# Tuning a minibinder against the copper chaperone PCu(A)C

The target is the copper chaperone PCu(A)C from Sphingomonas.

Target sequence: MIRQLLLPALLVLAACGQQGSPDIELHNAWARPTVGQAPAAVYVTIDNKSGSDDRLTGAFSDHAAMAMVHQNEFIDGVSKMRMAGEINIPAGETIEMTPGGTHVMLEGLRAPLKPGDRFDLVLRFKESGDKTVKVTVMKPEGQ

Starting binder: GVTFYVDENGYYDSDLADKIEDKTLDEAVEYLEDNVDDFEYDDEEYDGYDVEREDDQAAIVFYKDGDEYFSIQIYIVD

A model of the two together, with the target as the first chain:
Amino acid sequence: MIRQLLLPALLVLAACGQQGSPDIELHNAWARPTVGQAPAAVYVTIDNKSGSDDRLTGAFSDHAAMAMVHQNEFIDGVSKMRMAGEINIPAGETIEMTPGGTHVMLEGLRAPLKPGDRFDLVLRFKESGDKTVKVTVMKPEGQ
Amino acid sequence: GVTFYVDENGYYDSDLADKIEDKTLDEAVEYLEDNVDDFEYDDEEYDGYDVEREDDQAAIVFYKDGDEYFSIQIYIVD
């Protein structure tokens, strides 16, 4: 009985054939509070749920004069921060920005970030275009 | 003392946090300023730095060619 009803309806499961549609989702955007003129690091999780590779090509926020994607690299045992070029976002993969790795740097903030503040960050993708995520400024945690 | 999170070049620096954990925020900032040369990670010198602070956090912001380049930010987490 159940098998008969599921087989016709489960051919809808072939809806996995939505290949080629841009489907970038942004999650868990956060930043630490800032003081004075200090720049901010913003961390975002990027899910590419499309059937196609994409590339992160830039960033923008109305809350800063400039937004750039940065990466930390280890070169000869030394950590160096560098402005990233375009970042590949492979089809079906999740890229999580974390402290010590990739982040969006905001420079020239219009005001210091306070705990609980929320603001928009725009990430620019080559195939999917601009995607906006709400960044939440997080209180520091004890260690 | 101060218990806080130290954000250095986009990562937590536990060695630095340990060195300042028993200081007040003012004393922690003084320690950072006294040791500022220890926090440059590139082979190139910075043009200078500024200290920013409020009641419960502080930053040392390094400049290169007139741009904000690098910061060490400390947060009281008590």

The structures here are computer models, so every effect on binding is a prediction rather than a measurement.

## 1. Tyr5Ala/Arg53Leu/Gln73Ile

Q: What does Tyr5Ala/Arg53Leu/Gln73Ile do to the starting binder?

A: Predicted affinity decreases, and the mutant has no reliable binding pose. In the parent, strand residues Tyr5 and Arg53 rest on target Gln143 and graze target Val35, respectively. Gln73, on the fourth strand, hydrogen-bonds to the backbone of target Pro39. Isoleucine cannot make that bond, which is one possible cause.

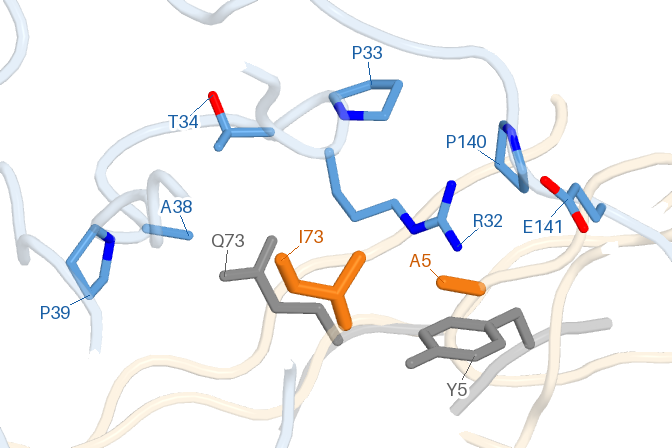
Gln73Ile and Tyr5Ala, overlaid on the parent's pose near target Pro39 and Pro140, with old side chains gray, new ones orange and target residues blue. Here and below, any dashes link polar atoms that lie close in one sampled model; the text goes by what most predictions agree on, which may be fewer bonds.

## 2. Glu8Arg/Asp78Glu

Q: How does the binder respond to Glu8Arg/Asp78Glu?

A: Predicted affinity increases greatly, and this mutant becomes the parent. Strand position 8 has no stable contact before or after, and the terminal Glu78 only brushes target Gly142. Elsewhere, binder Tyr5 gains packing on target Pro140, binder Tyr41 bonds to the backbone of target Met81, and binder Asp56 forms a salt bridge with target Lys139. Binder Tyr12 leaves target Gln143. The benefit appears indirect.

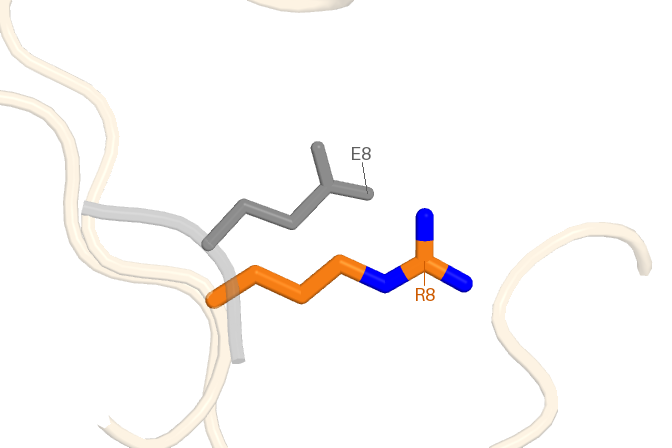
Glu8Arg, with no target residue near enough to draw.

## 3. Asn9Asp/Gln73Asn/Glu78Asn

Q: What follows from Asn9Asp/Gln73Asn/Glu78Asn?

A: A large decrease in predicted affinity. Loop position 9 keeps its backbone hydrogen bond to target His103, and position 78 still skims target Gly142. Asn73, a carbon shorter than glutamine, loses the bond to target Pro39, suggesting that reach matters. Binder Tyr41 also loses its bond to target Met81.

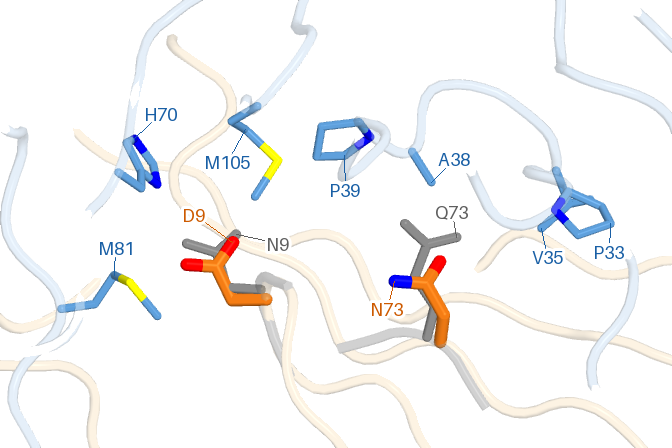
Asn9Asp and Gln73Asn, with target Ala38, Pro39 and Met81.

## 4. Tyr12Ile/Val77Tyr/Glu78Thr

Q: Where does Tyr12Ile/Val77Tyr/Glu78Thr lead?

A: Predicted affinity decreases sharply, with no dependable pose. In the parent, loop residue Tyr12 shares a backbone hydrogen bond with target Pro99, Val77 sits against target Pro140 and Gly142, and Glu78 is peripheral. A branched residue might distort the loop at 12, or a ring might crowd position 77.

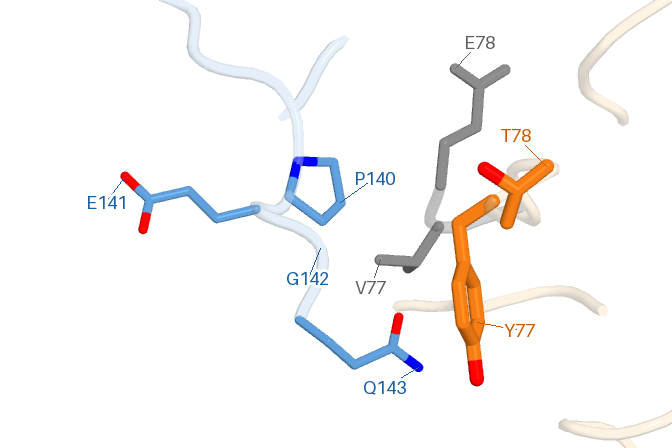
Val77Tyr and Glu78Thr, overlaid on the parent's pose beside target Pro140 through Gln143.

## 5. Ala58Val/Glu68Thr/Gln73Val

Q: How does Ala58Val/Glu68Thr/Gln73Val fare?

A: Predicted affinity decreases steeply, and the model cannot place the binder reliably. Parent Ala58, on the third strand, just touches target Val35, while Glu68 and Gln73, on the fourth, bond to the backbones of target Gly108 and Pro39. Threonine probably lacks the reach for the first bond, and valine has no polar group for the second.

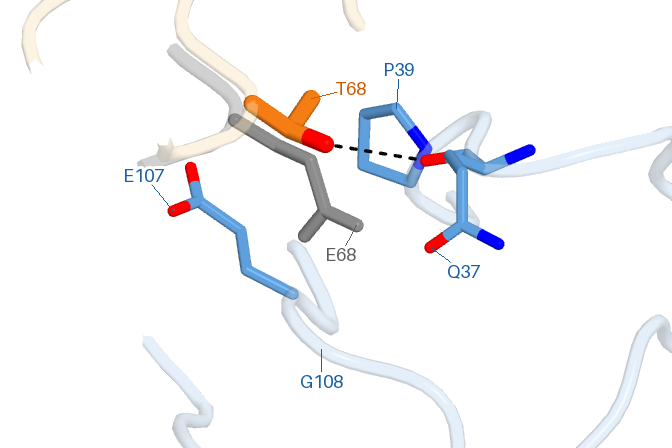
Glu68Thr, with target Gln37, Pro39, Glu107 and Gly108.

## 6. Asn9Ser/Glu68Gln

Q: What about Asn9Ser/Glu68Gln?

A: Predicted affinity decreases. Position 9 switches its backbone bond from target His103 to Asn72 and packs on target Met81. Gln68 trades the bond to target Gly108 for one to the backbone of target Gln37, and leans on target Pro39. Binder Tyr41 picks up target Ser79. These exchanges do not clearly explain the loss.

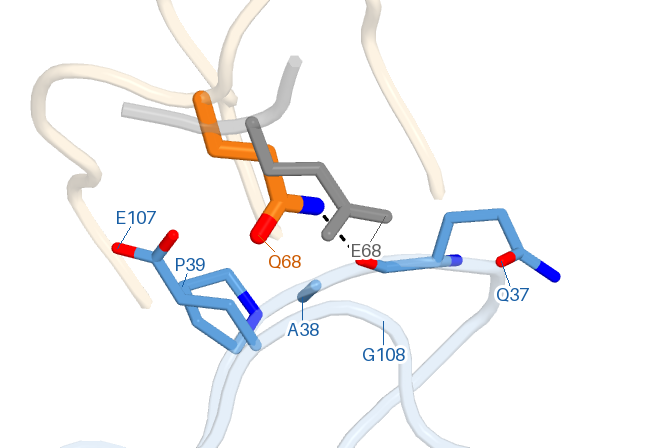
Glu68Gln, with target Gln37, Pro39 and Gly108.

## 7. Tyr5Arg/Gly10Ala

Q: What is the effect of Tyr5Arg/Gly10Ala?

A: There is a large decrease in predicted affinity, and no pose can be trusted. Parent Tyr5 lies on target Pro140, and the backbone of loop residue Gly10 bonds to target Tyr43. Arginine would bring positive charge near target Arg32, while alanine restricts the loop's flexibility. This pair alone cannot tell us which matters.

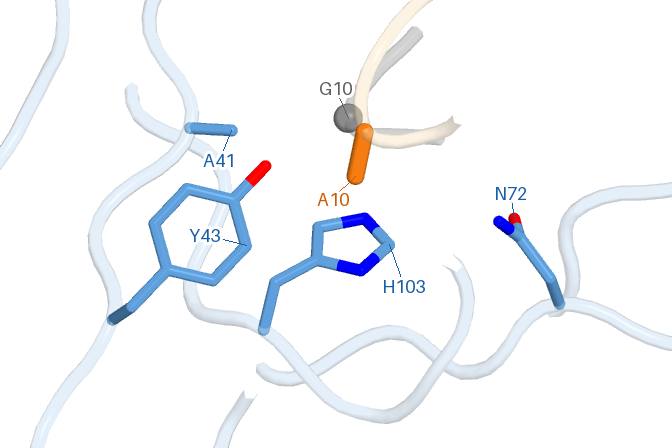
Gly10Ala, with target Tyr43, Asn72 and His103.

## 8. Gly10Ala/Tyr69Asn/Ser71Ala

Q: What happens with Gly10Ala/Tyr69Asn/Ser71Ala?

A: Predicted affinity increases, giving a new parent. Ala10 exchanges the bond to target Tyr43 for a backbone-to-backbone bond with target Gly100, and packs on target His103. On the fourth strand, Asn69 meets target Pro39 where tyrosine only grazed target Glu107. Ala71 stays on that proline, whose nonpolar ring should suit a methyl group.

Binder Asn9 gains a backbone bond to target Asn72, while binder Tyr41 loses packing on target Met81 and binder Glu68 its bond to target Gly108. Credit cannot be divided, but alanine is tolerated at 10, which casts suspicion on Tyr5Arg in the previous mutant.

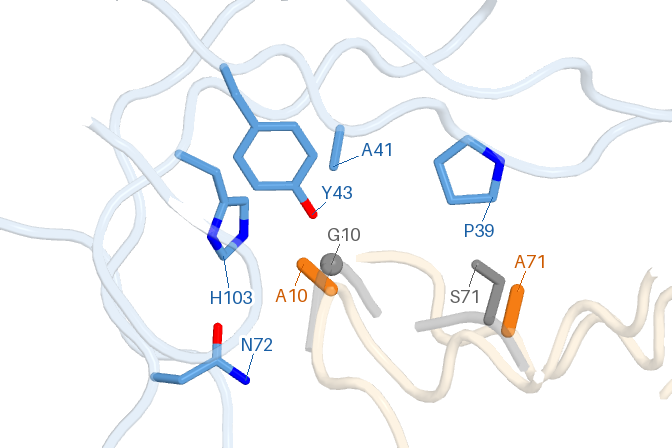
Gly10Ala and Ser71Ala, with target Pro39, Tyr43 and His103.

## 9. Asn9Tyr/Glu21Leu/Gln73Asp

Q: How does Asn9Tyr/Glu21Leu/Gln73Asp compare with the parent?

A: Predicted affinity decreases substantially, and the binder shifts. Tyr9 covers target Ser79 and Met81 but gives up the bond to target Asn72. Loop residue Leu21 makes a faint new contact with target Gln143, and the short Asp73 loses the bond to target Pro39.

Binder Asp7 and Val61 gain contacts with target Arg32 and Pro39, but binder Ala10, Tyr11 and Gln57 lose packing on target His103, Ser79 and Pro33, respectively. The new arrangement seems a poor trade.

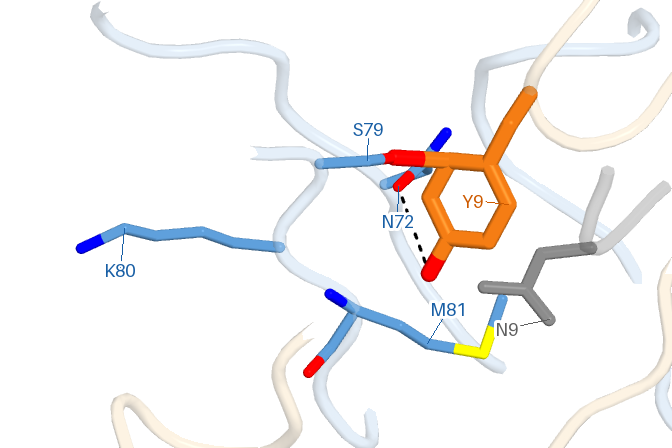
Asn9Tyr near target Asn72, Ser79 and Met81, with the parent overlaid on the new pose.

## 10. Tyr5Glu/Glu68Lys

Q: What comes of Tyr5Glu/Glu68Lys?

A: Predicted affinity decreases greatly, with a shift in pose. Glu5 swaps packing on target Pro140 for a salt bridge with target Arg32. Position 68 moves from light contact with target Met81 and Glu107 to light contact with target Pro39. Binder Ala10 loses target Gly100 and His103, and binder Val77 loses target Pro140, which may outweigh the new charge pair.

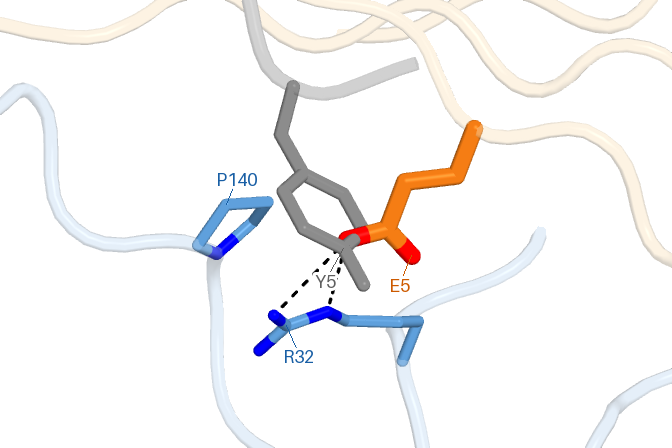
Tyr5Glu near target Arg32 and Pro140, with the parent overlaid on the new pose.

## 11. Tyr41Gln/Glu54Asp

Q: What does the model make of Tyr41Gln/Glu54Asp?

A: Predicted affinity is essentially unchanged, and the parent stays. Loop position 41 remains marginal, with tyrosine skimming target Met81 and glutamine skimming target Ser79 through Met81. On the second strand, Asp54 loses packing on target Val35 but keeps the salt bridge to target Lys114, so the shorter acid appears sufficient.

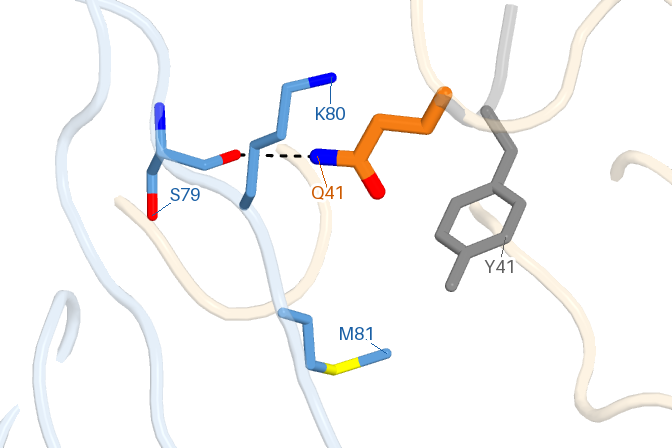
Tyr41Gln, with target Ser79, Lys80 and Met81.

## 12. Asn9Tyr/Gln57Tyr

Q: How does Asn9Tyr/Gln57Tyr turn out?

A: Predicted affinity decreases markedly, leaving no credible pose. Parent Asn9 bonds through its backbone to target Asn72 and touches target Met81. Gln57, on the third strand, bonds to the backbone of target Pro33 and packs on that proline and target Val35. A rigid ring may fit poorly at either site.

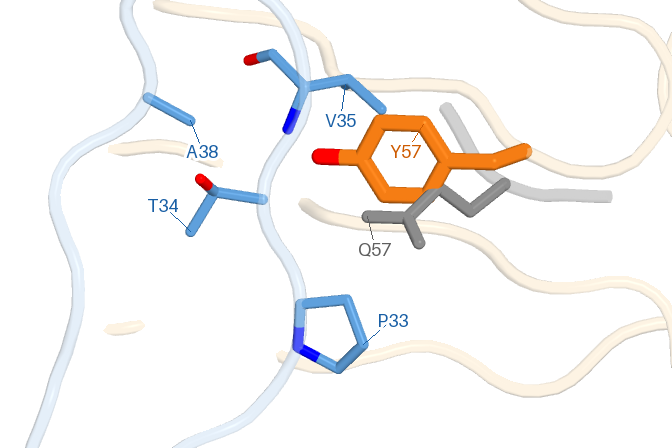
Gln57Tyr, overlaid on the parent's pose near target Pro33 and Val35.

## 13. Ala10Ser/Ala59Val/Glu78Met

Q: And Ala10Ser/Ala59Val/Glu78Met?

A: The result is a large decrease in predicted affinity, without a convincing pose. Parent Ala10 engages target Gly100 and His103, strand residue Ala59 lightly touches target Val35 and Ala38, and Glu78 has no lasting contact. A hydroxyl at 10 could be costly to bury, or valine could be too bulky at 59.

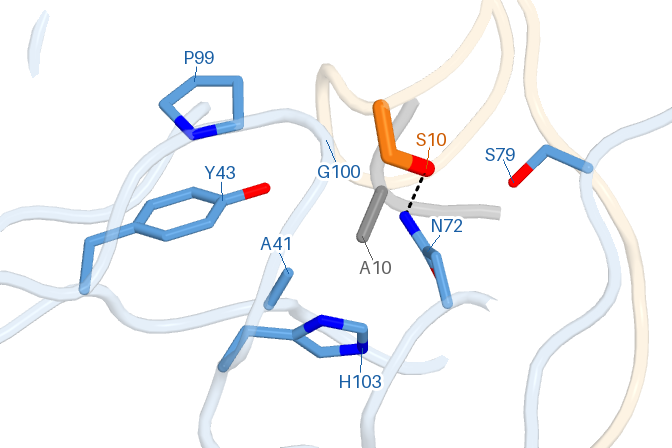
Ala10Ser, with target Asn72, Gly100 and His103.

## 14. Val2Lys/Tyr5Glu/Tyr12Phe

Q: What does Val2Lys/Tyr5Glu/Tyr12Phe do?

A: Predicted affinity increases, and all three substitutions carry forward. Loop position 2 has no stable target contact either way. Glu5 forms a salt bridge with target Arg32, this time retaining the packing on target Pro140. Where Tyr12 only brushed target Pro99, Phe12 packs on it and on target Trp30, nonpolar rings that plausibly suit a side chain without a hydroxyl. The contrast with mutant 10 suggests that Glu68Lys was the problem there, though the other substitutions also differ.

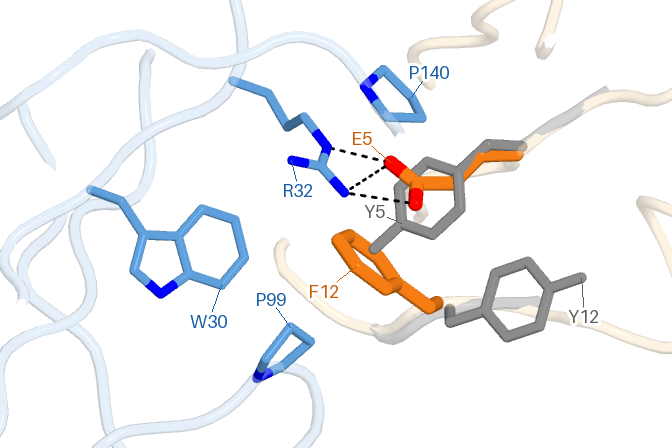
Tyr5Glu and Tyr12Phe, with target Trp30, Arg32, Pro99 and Pro140.

## 15. Asn9Val/Ala10Leu/Tyr75Glu

Q: What is the outcome of Asn9Val/Ala10Leu/Tyr75Glu?

A: Predicted affinity decreases heavily, and the pose becomes uncertain. Parent Asn9 makes only light contacts, but Ala10 bonds through its backbone to target Asn72 and Gly100 and packs on target His103, where leucine may not fit. Tyr75, on the fourth strand, lies against target Arg32, Pro33 and Pro140 and bonds to that Pro33's backbone. Glutamate would struggle to replace its broad ring.

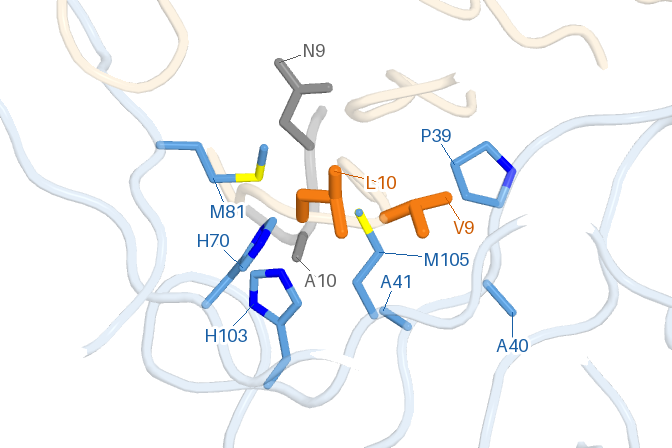
Ala10Leu and Asn9Val, with target Met81, His103 and Met105.

## 16. Thr3Arg/Val77Glu/Glu78Asp

Q: How about Thr3Arg/Val77Glu/Glu78Asp near the binder's ends?

A: Predicted affinity holds about level, so the parent is kept. Position 3 still has no stable contact, and position 78 still grazes target Gly142. Glu77 loses valine's contact with target Glu141 but keeps target Pro140, suggesting that this edge tolerates charge.

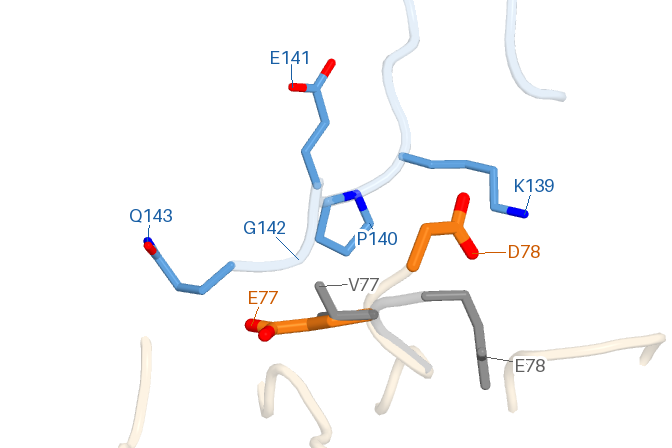
Val77Glu and Glu78Asp, with target Pro140, Glu141 and Gly142.

## 17. Asn9Gln/Tyr41His

Q: What results from Asn9Gln/Tyr41His?

A: Little changes in predicted affinity, and the parent remains. Gln9 turns asparagine's glancing contacts into packing on target Met81 and Met105. His41, like tyrosine, rests on target Lys80 and Met81, but its hydrogen bond moves from the backbone of target Met81 to that of Ser79. Binder Asp42 loses its salt bridge with target Lys80. Gains and losses may cancel.

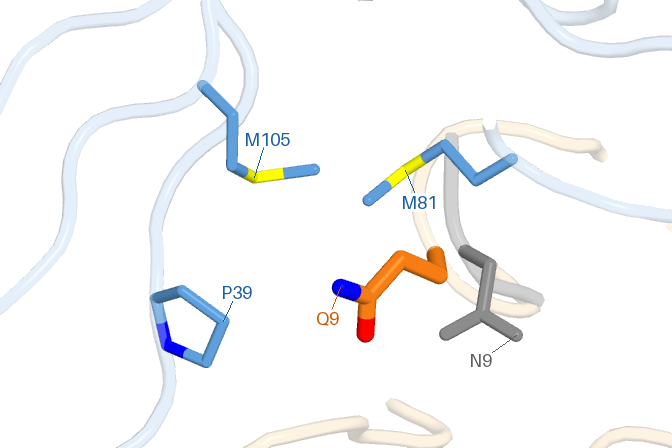
Asn9Gln, with target Pro39, Met81 and Met105.

## 18. Glu5Met/Tyr75Met

Q: How does the binder take Glu5Met/Tyr75Met?

A: Predicted affinity decreases by a wide margin. Met5 touches target Arg32 and Pro140 but cannot form the salt bridge. Met75 packs on target Pro33, Lys139 and Pro140, without tyrosine's hydrogen bond or Arg32 contact. Binder Tyr41 gains target Val78, while binder Ala10 and Asp42 lose their bonds to target Asn72 and Lys80. Nonpolar packing apparently does not make up for the missing polar interactions.

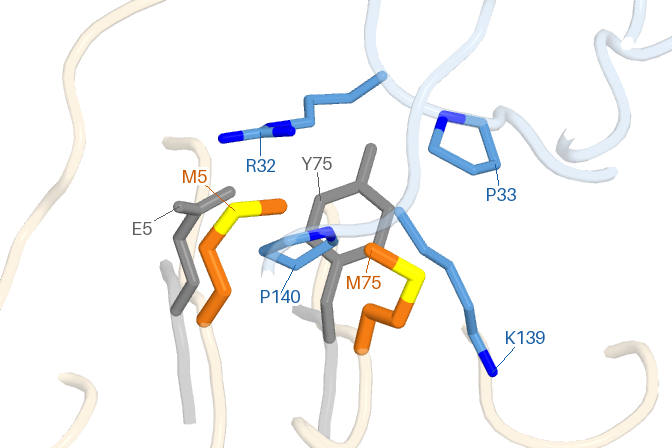
Tyr75Met and Glu5Met, with target Arg32, Pro33, Lys139 and Pro140.

## What this target wants

The best design is mutant 14, carrying Val2Lys/Tyr5Glu/Glu8Arg/Gly10Ala/Tyr12Phe/Tyr69Asn/Ser71Ala/Asp78Glu. Its predicted affinity is far above the starting binder's, and its interface is modeled with confidence.

Final sequence: GKTFEVDRNAYFDSDLADKIEDKTLDEAVEYLEDNVDDFEYDDEEYDGYDVEREDDQAAIVFYKDGDENFAIQIYIVE

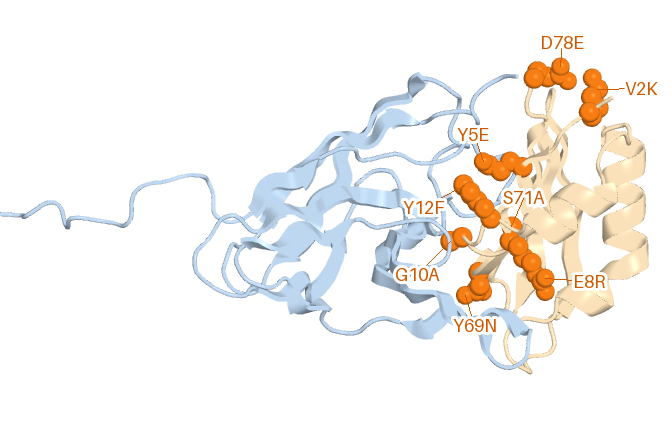
The final complex, with the target pale blue, the binder pale orange and side chains that differ from the start as orange spheres.

Every mutant combines substitutions, so preferences at single positions are inferences.

Along the target loop from Arg32 to Pro39, the predictions favor side chains that both pack and hydrogen-bond to the backbone. Binder Gln57 and Tyr75 do this at target Pro33, and binder Gln73 at target Ala38 and Pro39. Every mutant replacing one of them has lower predicted affinity. Binder Glu52, Glu54, Val61, Glu68 and Ala71 add packing along this loop.

The predictions also favor an acid at binder position 5 facing target Arg32, a small alanine at 10 against target Gly100 and His103, and aromatic rings at 11 and 12, on target Phe74 and on target Trp30 and Pro99. Binder Asp42 and Asp56 pair with target Lys80 and Lys139. Binder Tyr41 and Val77 pack at sites that accept some polar alternatives.

The modeled results argue against shortening binder Gln73 or making it nonpolar, removing the ring at 75, growing position 10 beyond alanine, and placing tyrosine at 9 or positive charge at 5 or 68.